Researcher: The target is ribonuclease P/MRP protein subunit POP5 from Reduviidae: MVRFKNRYVAVEVKPEKSSKDFKKLSGKELSRQILCVVSRLHGEFGLAAVRHGFSVSYCNEITHIAIIRVRHGPHKIVTSSFPAITSLGNVQAKINTLYVGGTLHQCYKMILKHQKESLLKLLPSIKEEERLFFEEEFLNLGGFLTKKQRDK

The starting binder is a nanobody, numbered sequentially along its chain: QVQLVETGGGLVQAGGSLRLSCAASGNISDFIIMGWYRQAPGKQRELVAAITSNGRTYYADSVQGRFTISRDNAKNAVYLQMNSLTPEDTAVYFCNAIRFSYEYPLLPVAYWGQGTQVTVSS

Folding the sequences together gives this model.
Amino acid sequence: MVRFKNRYVAVEVKPEKSSKDFKKLSGKELSRQILCVVSRLHGEFGLAAVRHGFSVSYCNEITHIAIIRVRHGPHKIVTSSFPAITSLGNVQAKINTLYVGGTLHQCYKMILKHQKESLLKLLPSIKEEERLFFEEEFLNLGGFLTKKQRDK
Amino acid sequence: QVQLVETGGGLVQAGGSLRLSCAASGNISDFIIMGWYRQAPGKQRELVAAITSNGRTYYADSVQGRFTISRDNAKNAVYLQMNSLTPEDTAVYFCNAIRFSYEYPLLPVAYWGQGTQVTVSS
Repeated sequence: MVRFKNRYVAVEVKPEKSSKDFKKLSGKELSRQILCVVSRLHGEFGLAAVRHGFSVSYCNEITHIAIIRVRHGPHKIVTSSFPAITSLGNVQAKINTLYVGGTLHQCYKMILKHQKESLLKLLPSIKEEERLFFEEEFLNLGGFLTKKQRDK
Repeated sequence: QVQLVETGGGLVQAGGSLRLSCAASGNISDFIIMGWYRQAPGKQRELVAAITSNGRTYYADSVQGRFTISRDNAKNAVYLQMNSLTPEDTAVYFCNAIRFSYEYPLLPVAYWGQGTQVTVSS
């Protein structure tokens, strides 16, 4: 029995223009658009290679950060298709790769670190317990990690 | 560009109550967290209470049970009900709101009001 490895692609969905209409990122819509463009660029064979094991494992509707699970190997078909994605639903948008990791946890730690650092720069003199309240709201959107896993 | 305007401050006797209001000029539904900070003379600004878009709340230990934060998205406002006030509650109270940047969603942005004075006399 051959075991297939996954890759986890952390992405940022960035609107082409500052638009009030692009306020929430839909994981279903992101998945649909990625597979549609893969099919257009790589045909039925490319879509079949990607579709097995493909999912949007994490999607923060507010930060527009998502993590896409895909088999190792076919993940290159997915990432190479991102430049051809110019819209998401009715909104013009681009997909930027932030990180490609071997585990979902690695991607989440990178995203968490970046957002924690950014948040702390905005708030004066914040205690550790107060910081955890703010981080839970900013990082818990989408339900990816438990509170225990976030605290490690 | 968002403007936050605090109202409801003033002078009150110890044991009394005040209700602070924070009106926003922008769409408050975009903010992830709104809250109240306070700063007494010569001290650092400290968090008093916060409320999330889903209605979860946080209170500093010094105000727990005496203060209540609430949010009204329809009126674009956040309120702080302050009961059983003591002279130690004397400070300038600042409204704060945090959302993600529309242009760089990885980056939070914060807005502050100008502050409203609360003075509690013994």

Modeller: All structures and binding changes here are computed by a model that assesses predicted interfaces, not measured.

Researcher: The first trial makes T57F and Y58R in the binder's CDR2. T57 grazes target F133, while Y58 rests against target E130 and F133. Would the binder be predicted to hold on more firmly?

Modeller: Yes, more firmly, and this becomes the parent sequence. R58 keeps the contact with target F133 and forms a salt bridge with target E129, while F57 remains peripheral. A positive charge plausibly suits this acidic helix, though the two mutations aren't tested separately.

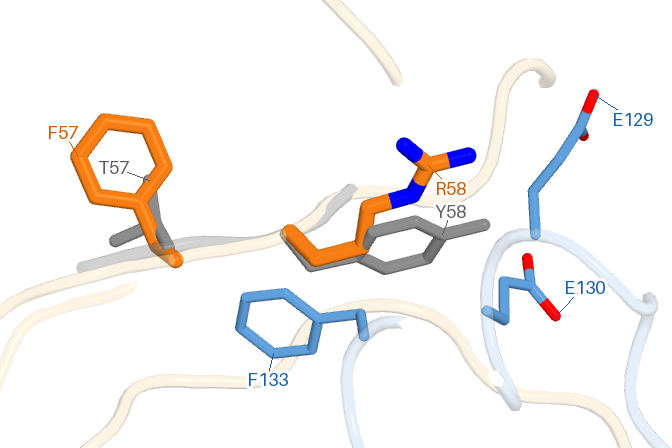
T57F and Y58R near target E129, E130 and F133, with the old binder overlaid on the new pose, old side chains gray, new ones orange and target residues blue. The close-ups each come from a single predicted structure, whose polar contacts are dashed; the description keeps to bonds found in a majority of the models.

Researcher: Next come T52D and R56M in CDR2. T52 contacts target F133, E137 and L141, and R56 forms a salt bridge with E137. Is this variant a stronger predicted binder than the parent sequence?

Modeller: No, far weaker, with no reliable binding pose. Adding a negative charge near target E137 while removing its positive partner probably makes this patch repulsive.

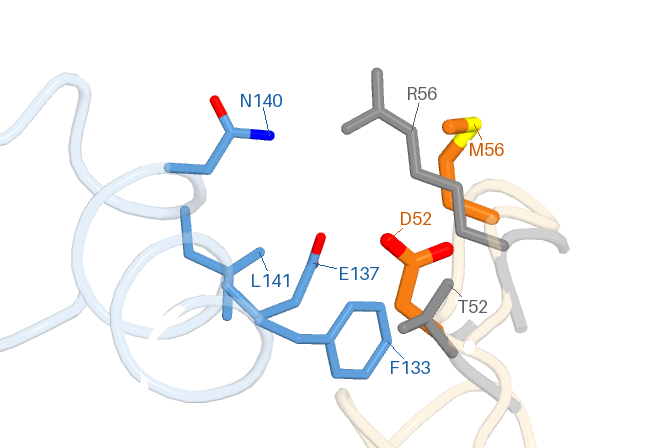
T52D and R56M beside target F133, E137 and L141.

Researcher: In CDR3, E103 skims target K14 and P15, and P108 sits against target S118, L119, L122 and F138. Are E103T and P108F likely to make the binder stickier?

Modeller: No, likely much less sticky, and the model can't place it confidently. A rigid aromatic ring may fit poorly at 108, but the lost charge at 103 could also matter.

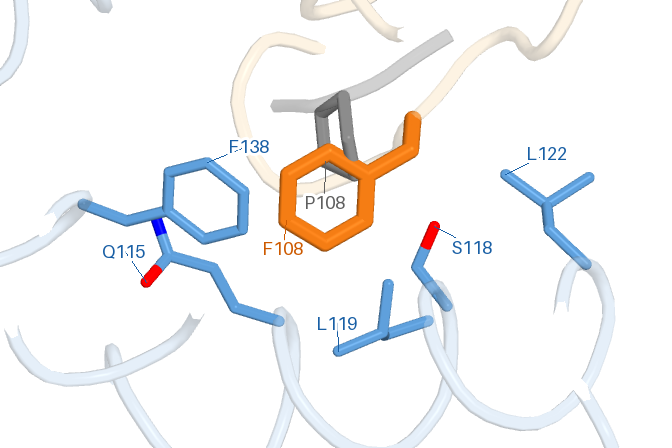
P108F among target S118, L119, L122 and F138.

Researcher: Explain what F100H and P108Q do to predicted binding. In CDR3, F100 lies against target F138, L141 and G142, and P108 occupies that same largely hydrophobic site.

Modeller: They impair it. H100 touches target I62, T63 and F138. Q108 hydrogen-bonds to target S118 and the backbone of L119, and still meets F138. Those bonds may not repay the cost of taking two polar side chains out of water.

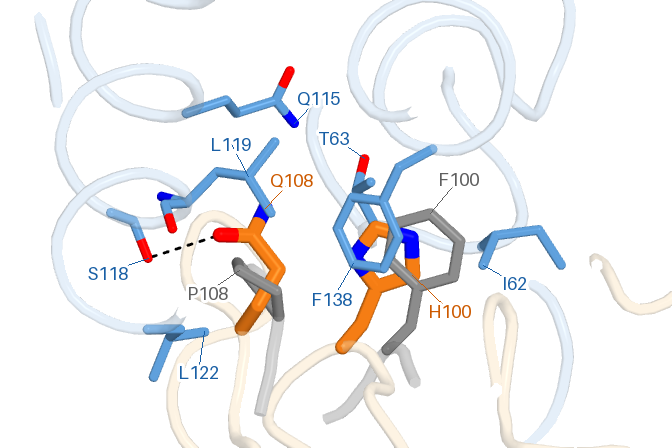
F100H and P108Q near target I62, T63, S118, L119 and F138.

Researcher: I33 in CDR1 leans on target F134, and V109 in CDR3 brushes target L122. Do I33V and V109P strengthen or weaken the predicted complex?

Modeller: They weaken it greatly, leaving no dependable pose. Valine may fall short of the target's aromatic ring, or proline may distort CDR3.

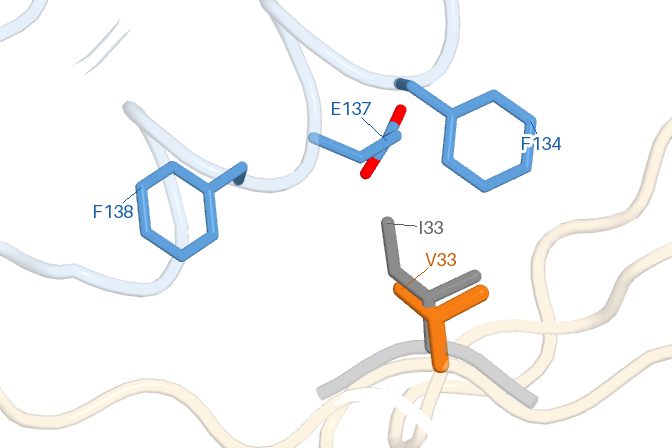
I33V overlaid on the earlier pose, near target F134, E137 and F138.

Researcher: N54 in CDR2 lightly touches target E137 and L141, and Y104 in CDR3 packs against and hydrogen-bonds to target K14. With N54Y and Y104N, would the modelled grip be firmer?

Modeller: No, less firm, and the pose is uncertain. Tyrosine may crowd position 54, or asparagine may give up the contact with target K14.

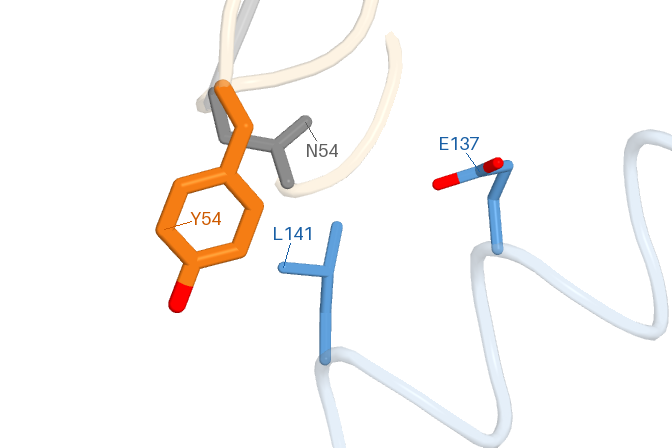
N54Y overlaid on the earlier pose, beside target E137 and L141.

Researcher: P105 in CDR3 rests on target T63 and H64. Is P105T a stronger predicted binder than the parent sequence?

Modeller: No, weaker, without a trustworthy pose. Proline restricts the backbone, so it may hold the loop in a shape that fits this surface.

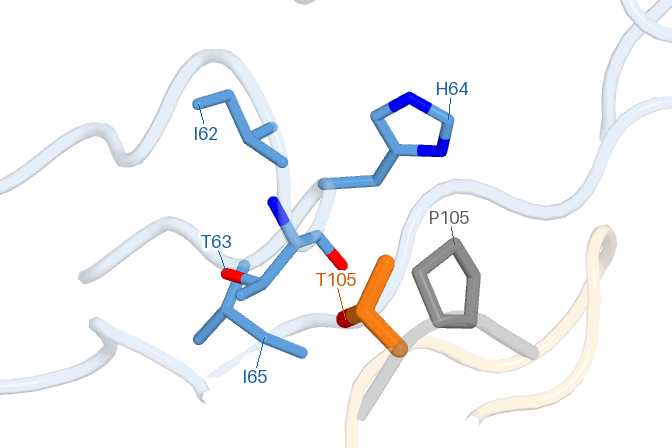
P105T overlaid on the earlier pose, by target T63, H64 and I65.

Researcher: Now R56Y and E103S. R56 pairs with target E137, and E103 is only just touching target K14 and P15. Is the binder likely to be stickier?

Modeller: No, likely far less sticky, with no settled pose. Tyrosine can't replace the salt bridge. Both trials removing R56 fare badly, but so do both removing E103, so the cause stays ambiguous.

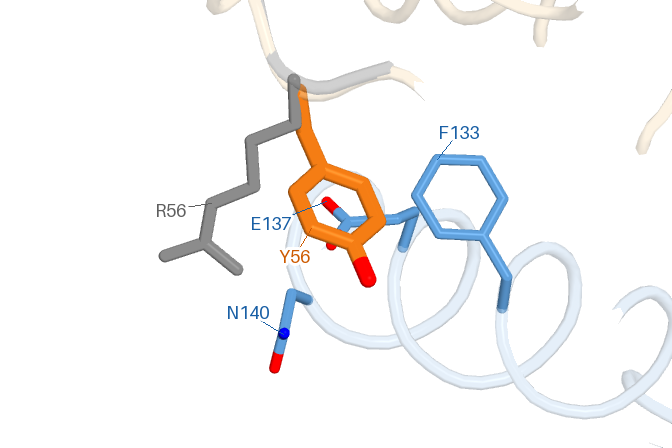
R56Y overlaid on the earlier pose, near target F133, E137 and N140.

Researcher: Explain what P108I alone does to predicted binding. The proline contacts target S118, L119, L122 and F138.

Modeller: It impairs binding, and no confident placement emerges. Isoleucine looks chemically suited to these neighbours, so the contacts don't explain the result.

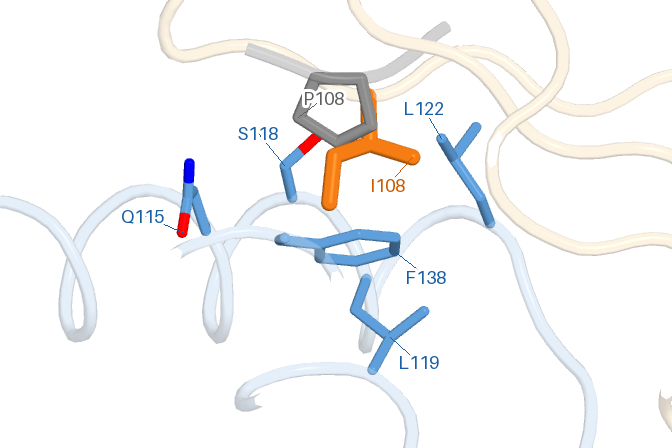
P108I among target S118, L119, L122 and F138.

Researcher: Does P108L, replacing the same proline at the same site, strengthen or weaken the predicted complex?

Modeller: It does neither, so the parent sequence stays. L108 packs against target S118, L119 and F138, and makes a backbone hydrogen bond to S118. The site evidently can accept a larger aliphatic residue, though here without a net gain.

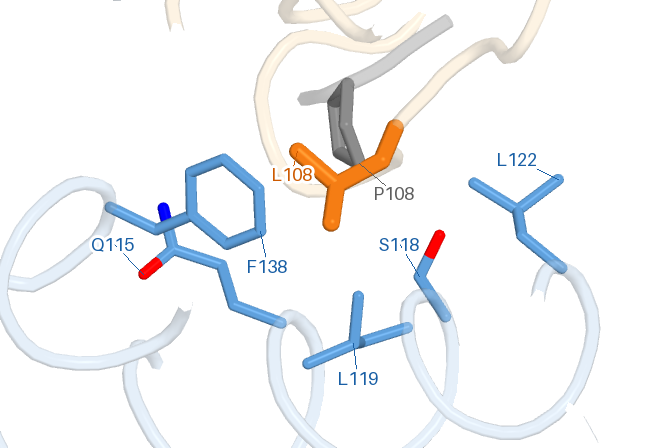
P108L near target S118, L119 and F138.

Researcher: The next trial combines T52S with P108I. T52 touches target F133, E137 and L141, and P108 keeps its neighbours around target L119. Would the predicted hold be firmer?

Modeller: Yes, firmer, and both mutations enter the parent sequence. S52 hydrogen-bonds to target E137. I108 contacts target Q115, L119, L122 and F138, with a backbone hydrogen bond to S118. Binder I32 and I33 also gain contact with target E137.

Since P108I alone does worse, T52S makes the difference in that background. The smaller serine may let the binder settle so that isoleucine fits, but T52S isn't tested alone.

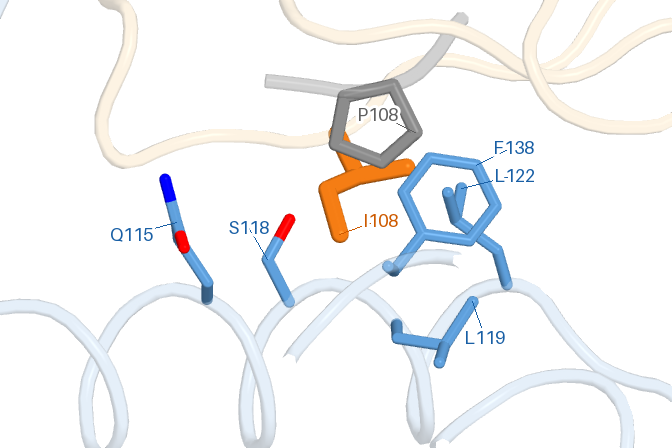
P108I among target Q115, S118, L119, L122 and F138.

Researcher: I32 in CDR1 lies on target E137 and F138, and S52 has its hydrogen bond to E137. Is the variant with I32V and S52D a stronger predicted binder?

Modeller: No, much weaker, and it has no convincing pose. Aspartate at 52 again appears in a large loss, consistent with repulsion from target E137. Shortening I32 may contribute too.

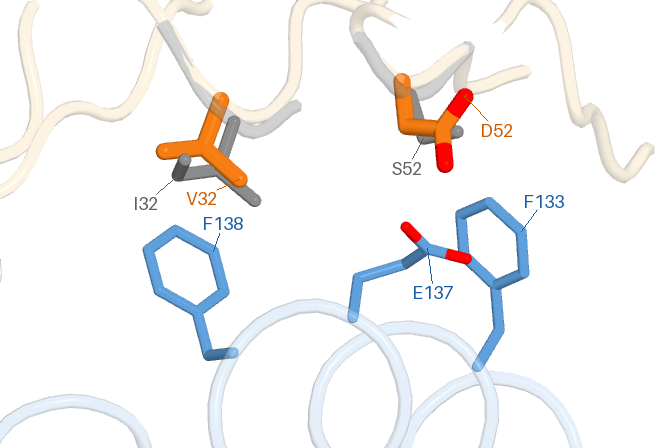
I32V and S52D overlaid on the earlier pose, near target F133, E137 and F138.

Researcher: In CDR3, L107 grazes target S118 and A110 sits against target L122. Are L107G and A110N likely to make the binder stickier?

Modeller: No, likely far less sticky, and its placement is unreliable. Glycine may loosen the loop, while asparagine brings a larger, polar group to a hydrophobic contact.

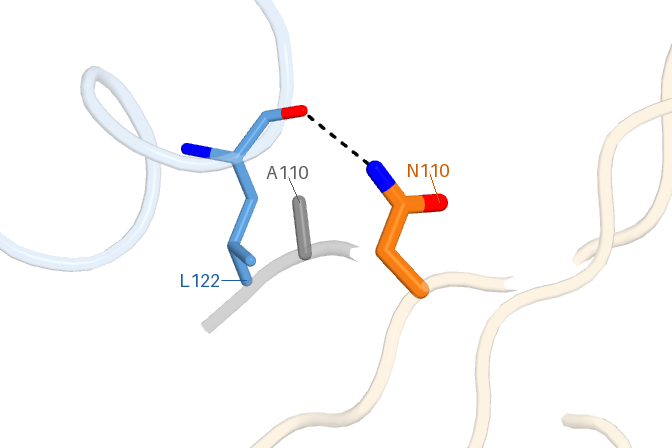
A110N beside target L122.

Researcher: Explain what L107E does to predicted binding, starting from that same marginal contact with target S118.

Modeller: It enhances binding and joins the parent sequence. E107 still hardly reaches target S118. Nearby, binder L106 gains contact with target I65, while binder P105 loses a backbone hydrogen bond to target Q115. These contacts offer no clear explanation, though glutamate may better suit a position that is probably exposed to water.

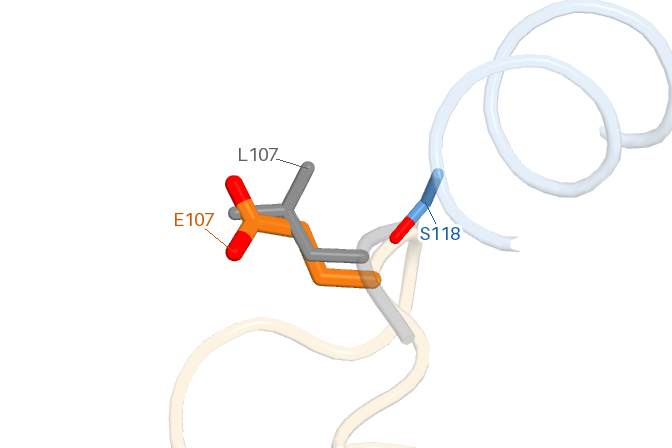
L107E beside target S118.

Researcher: F57 in CDR2 only brushes target F133, as R99 in CDR3 does target F138. Do F57L and R99I strengthen or weaken the predicted complex?

Modeller: They weaken it greatly. L57 stays marginal and I99 has no consistent target contact. Elsewhere, binder I33 loses target F138, binder L47 loses target F134, and binder N54 loses its hydrogen bond to target E137. The effect may therefore be indirect, through loop shape or binder orientation.

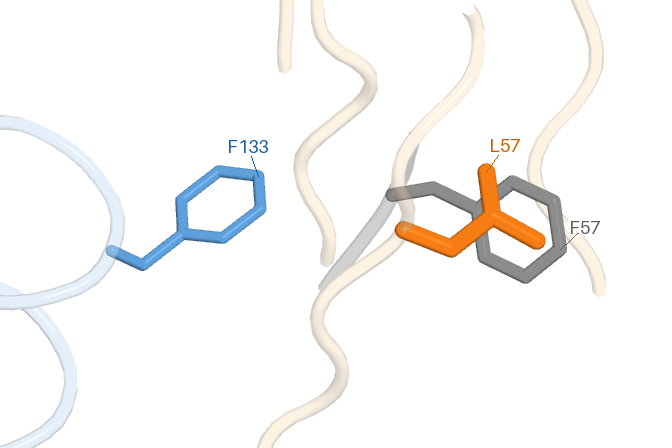
F57L beside target F133.

Researcher: R58Y and I108P restore two starting residues. R58 now rests on target F133, while I108 contacts target Q115, L119, L122 and F138 and hydrogen-bonds to S118. Would the modelled hold be firmer?

Modeller: No, far less firm. Y58 touches target E129, E130 and F133, but brings no positive charge. P108 keeps target S118, L122 and F138, yet misses Q115 and L119, and proline has no backbone NH to donate a hydrogen bond. Binder R56 also loses a salt bridge to target E136. At least one of R58 and I108 appears important in this background.

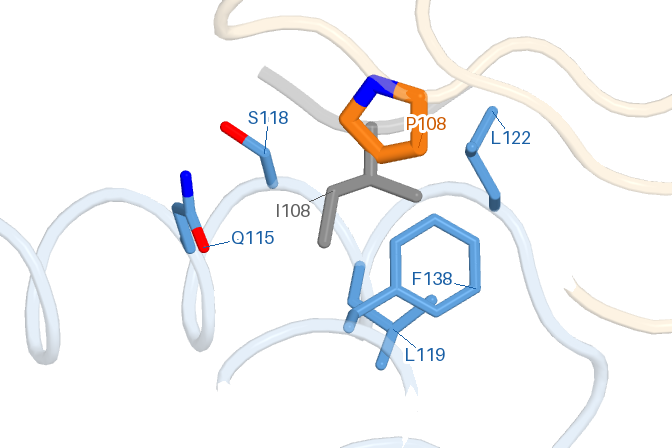
I108P among target Q115, S118, L119, L122 and F138.

Researcher: F100 now packs against target T63, Q115 and F138, and E103 makes a backbone hydrogen bond to target K14. Is the variant with F100W and E103D a stronger predicted binder?

Modeller: No, far weaker. W100 keeps those contacts and adds target I62, but D103 only skims target K14 and S18. The lost hydrogen bond or tryptophan's bulk could be responsible, and keeping the negative charge at 103 isn't enough to protect this pair.

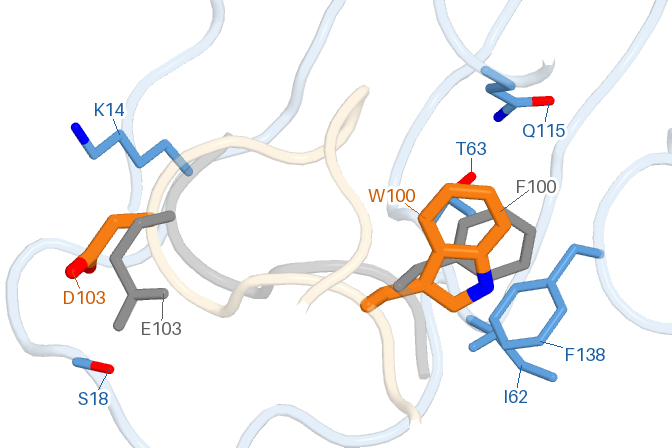
F100W and E103D near target K14, S18, I62, T63, Q115 and F138.

Researcher: Now F100Y and Y104S. F100 has those same neighbours, and Y104 no longer touches the target consistently. Is the binder likely to be stickier?

Modeller: Yes, likely stickier, and both mutations are kept. Y100 contacts target I62, T63, Q115 and F138, and hydrogen-bonds to the backbone of F138. S104 also lacks a lasting contact. Tyrosine plausibly preserves aromatic packing while adding a polar anchor, though Y104S may share the credit.

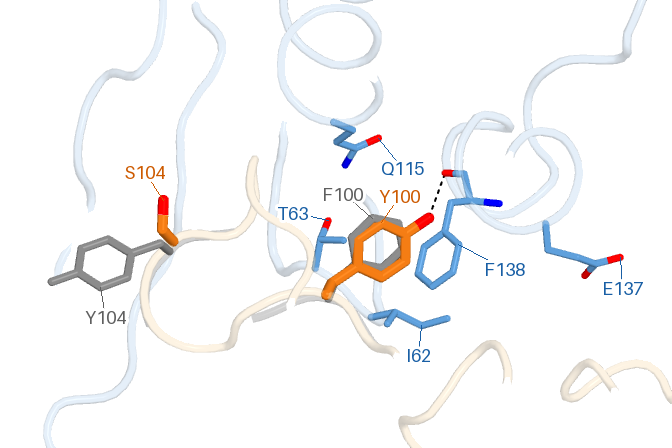
F100Y and Y104S, with target I62, T63, Q115, E137 and F138.

Researcher: Which design is best overall?

Modeller: That one, carrying T52S, T57F, Y58R, F100Y, Y104S, L107E and P108I. Its predicted binding is far better than the starting design's, and its modelled interface is confident. The sequence is: QVQLVETGGGLVQAGGSLRLSCAASGNISDFIIMGWYRQAPGKQRELVAAISSNGRFRYADSVQGRFTISRDNAKNAVYLQMNSLTPEDTAVYFCNAIRYSYESPLEIVAYWGQGTQVTVSS

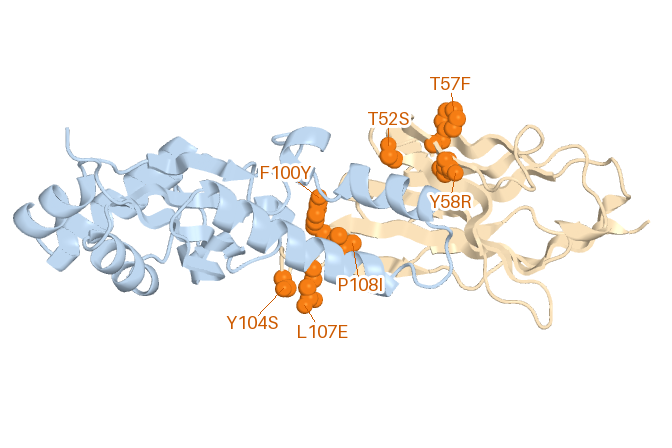
The final complex, with the target pale blue, the binder pale orange and side chains that differ from the start as orange spheres.

Researcher: What does this target want from a binder?

Modeller: The predictions favor hydrophobic cover for target F133, F134 and F138, supplied by binder I32, I33, L47 and I98. In CDR3, they favor tyrosine at 100, proline at 105 and a small residue at 110 against target L122. Binder L106, never varied, packs against target L98, I111 and H114. Position 108 takes an aliphatic side chain beside target L119, L122 and F138, with isoleucine favored only alongside S52.

Along the target's acidic helix, they favor positive or small polar residues in CDR2. Binder R56 pairs with target E136 and E137, N54 hydrogen-bonds to E137, S52 fits beside it, and R58 rests on F133. They also favor keeping binder E103, which bonds to target K14, and glutamate at the peripheral position 107.

The predictions argue against aspartate at 52, losing R56, shortening I32 or I33, phenylalanine or glutamine at 108, and histidine or tryptophan at 100. These warnings all come from paired mutations, so each individual assignment remains tentative.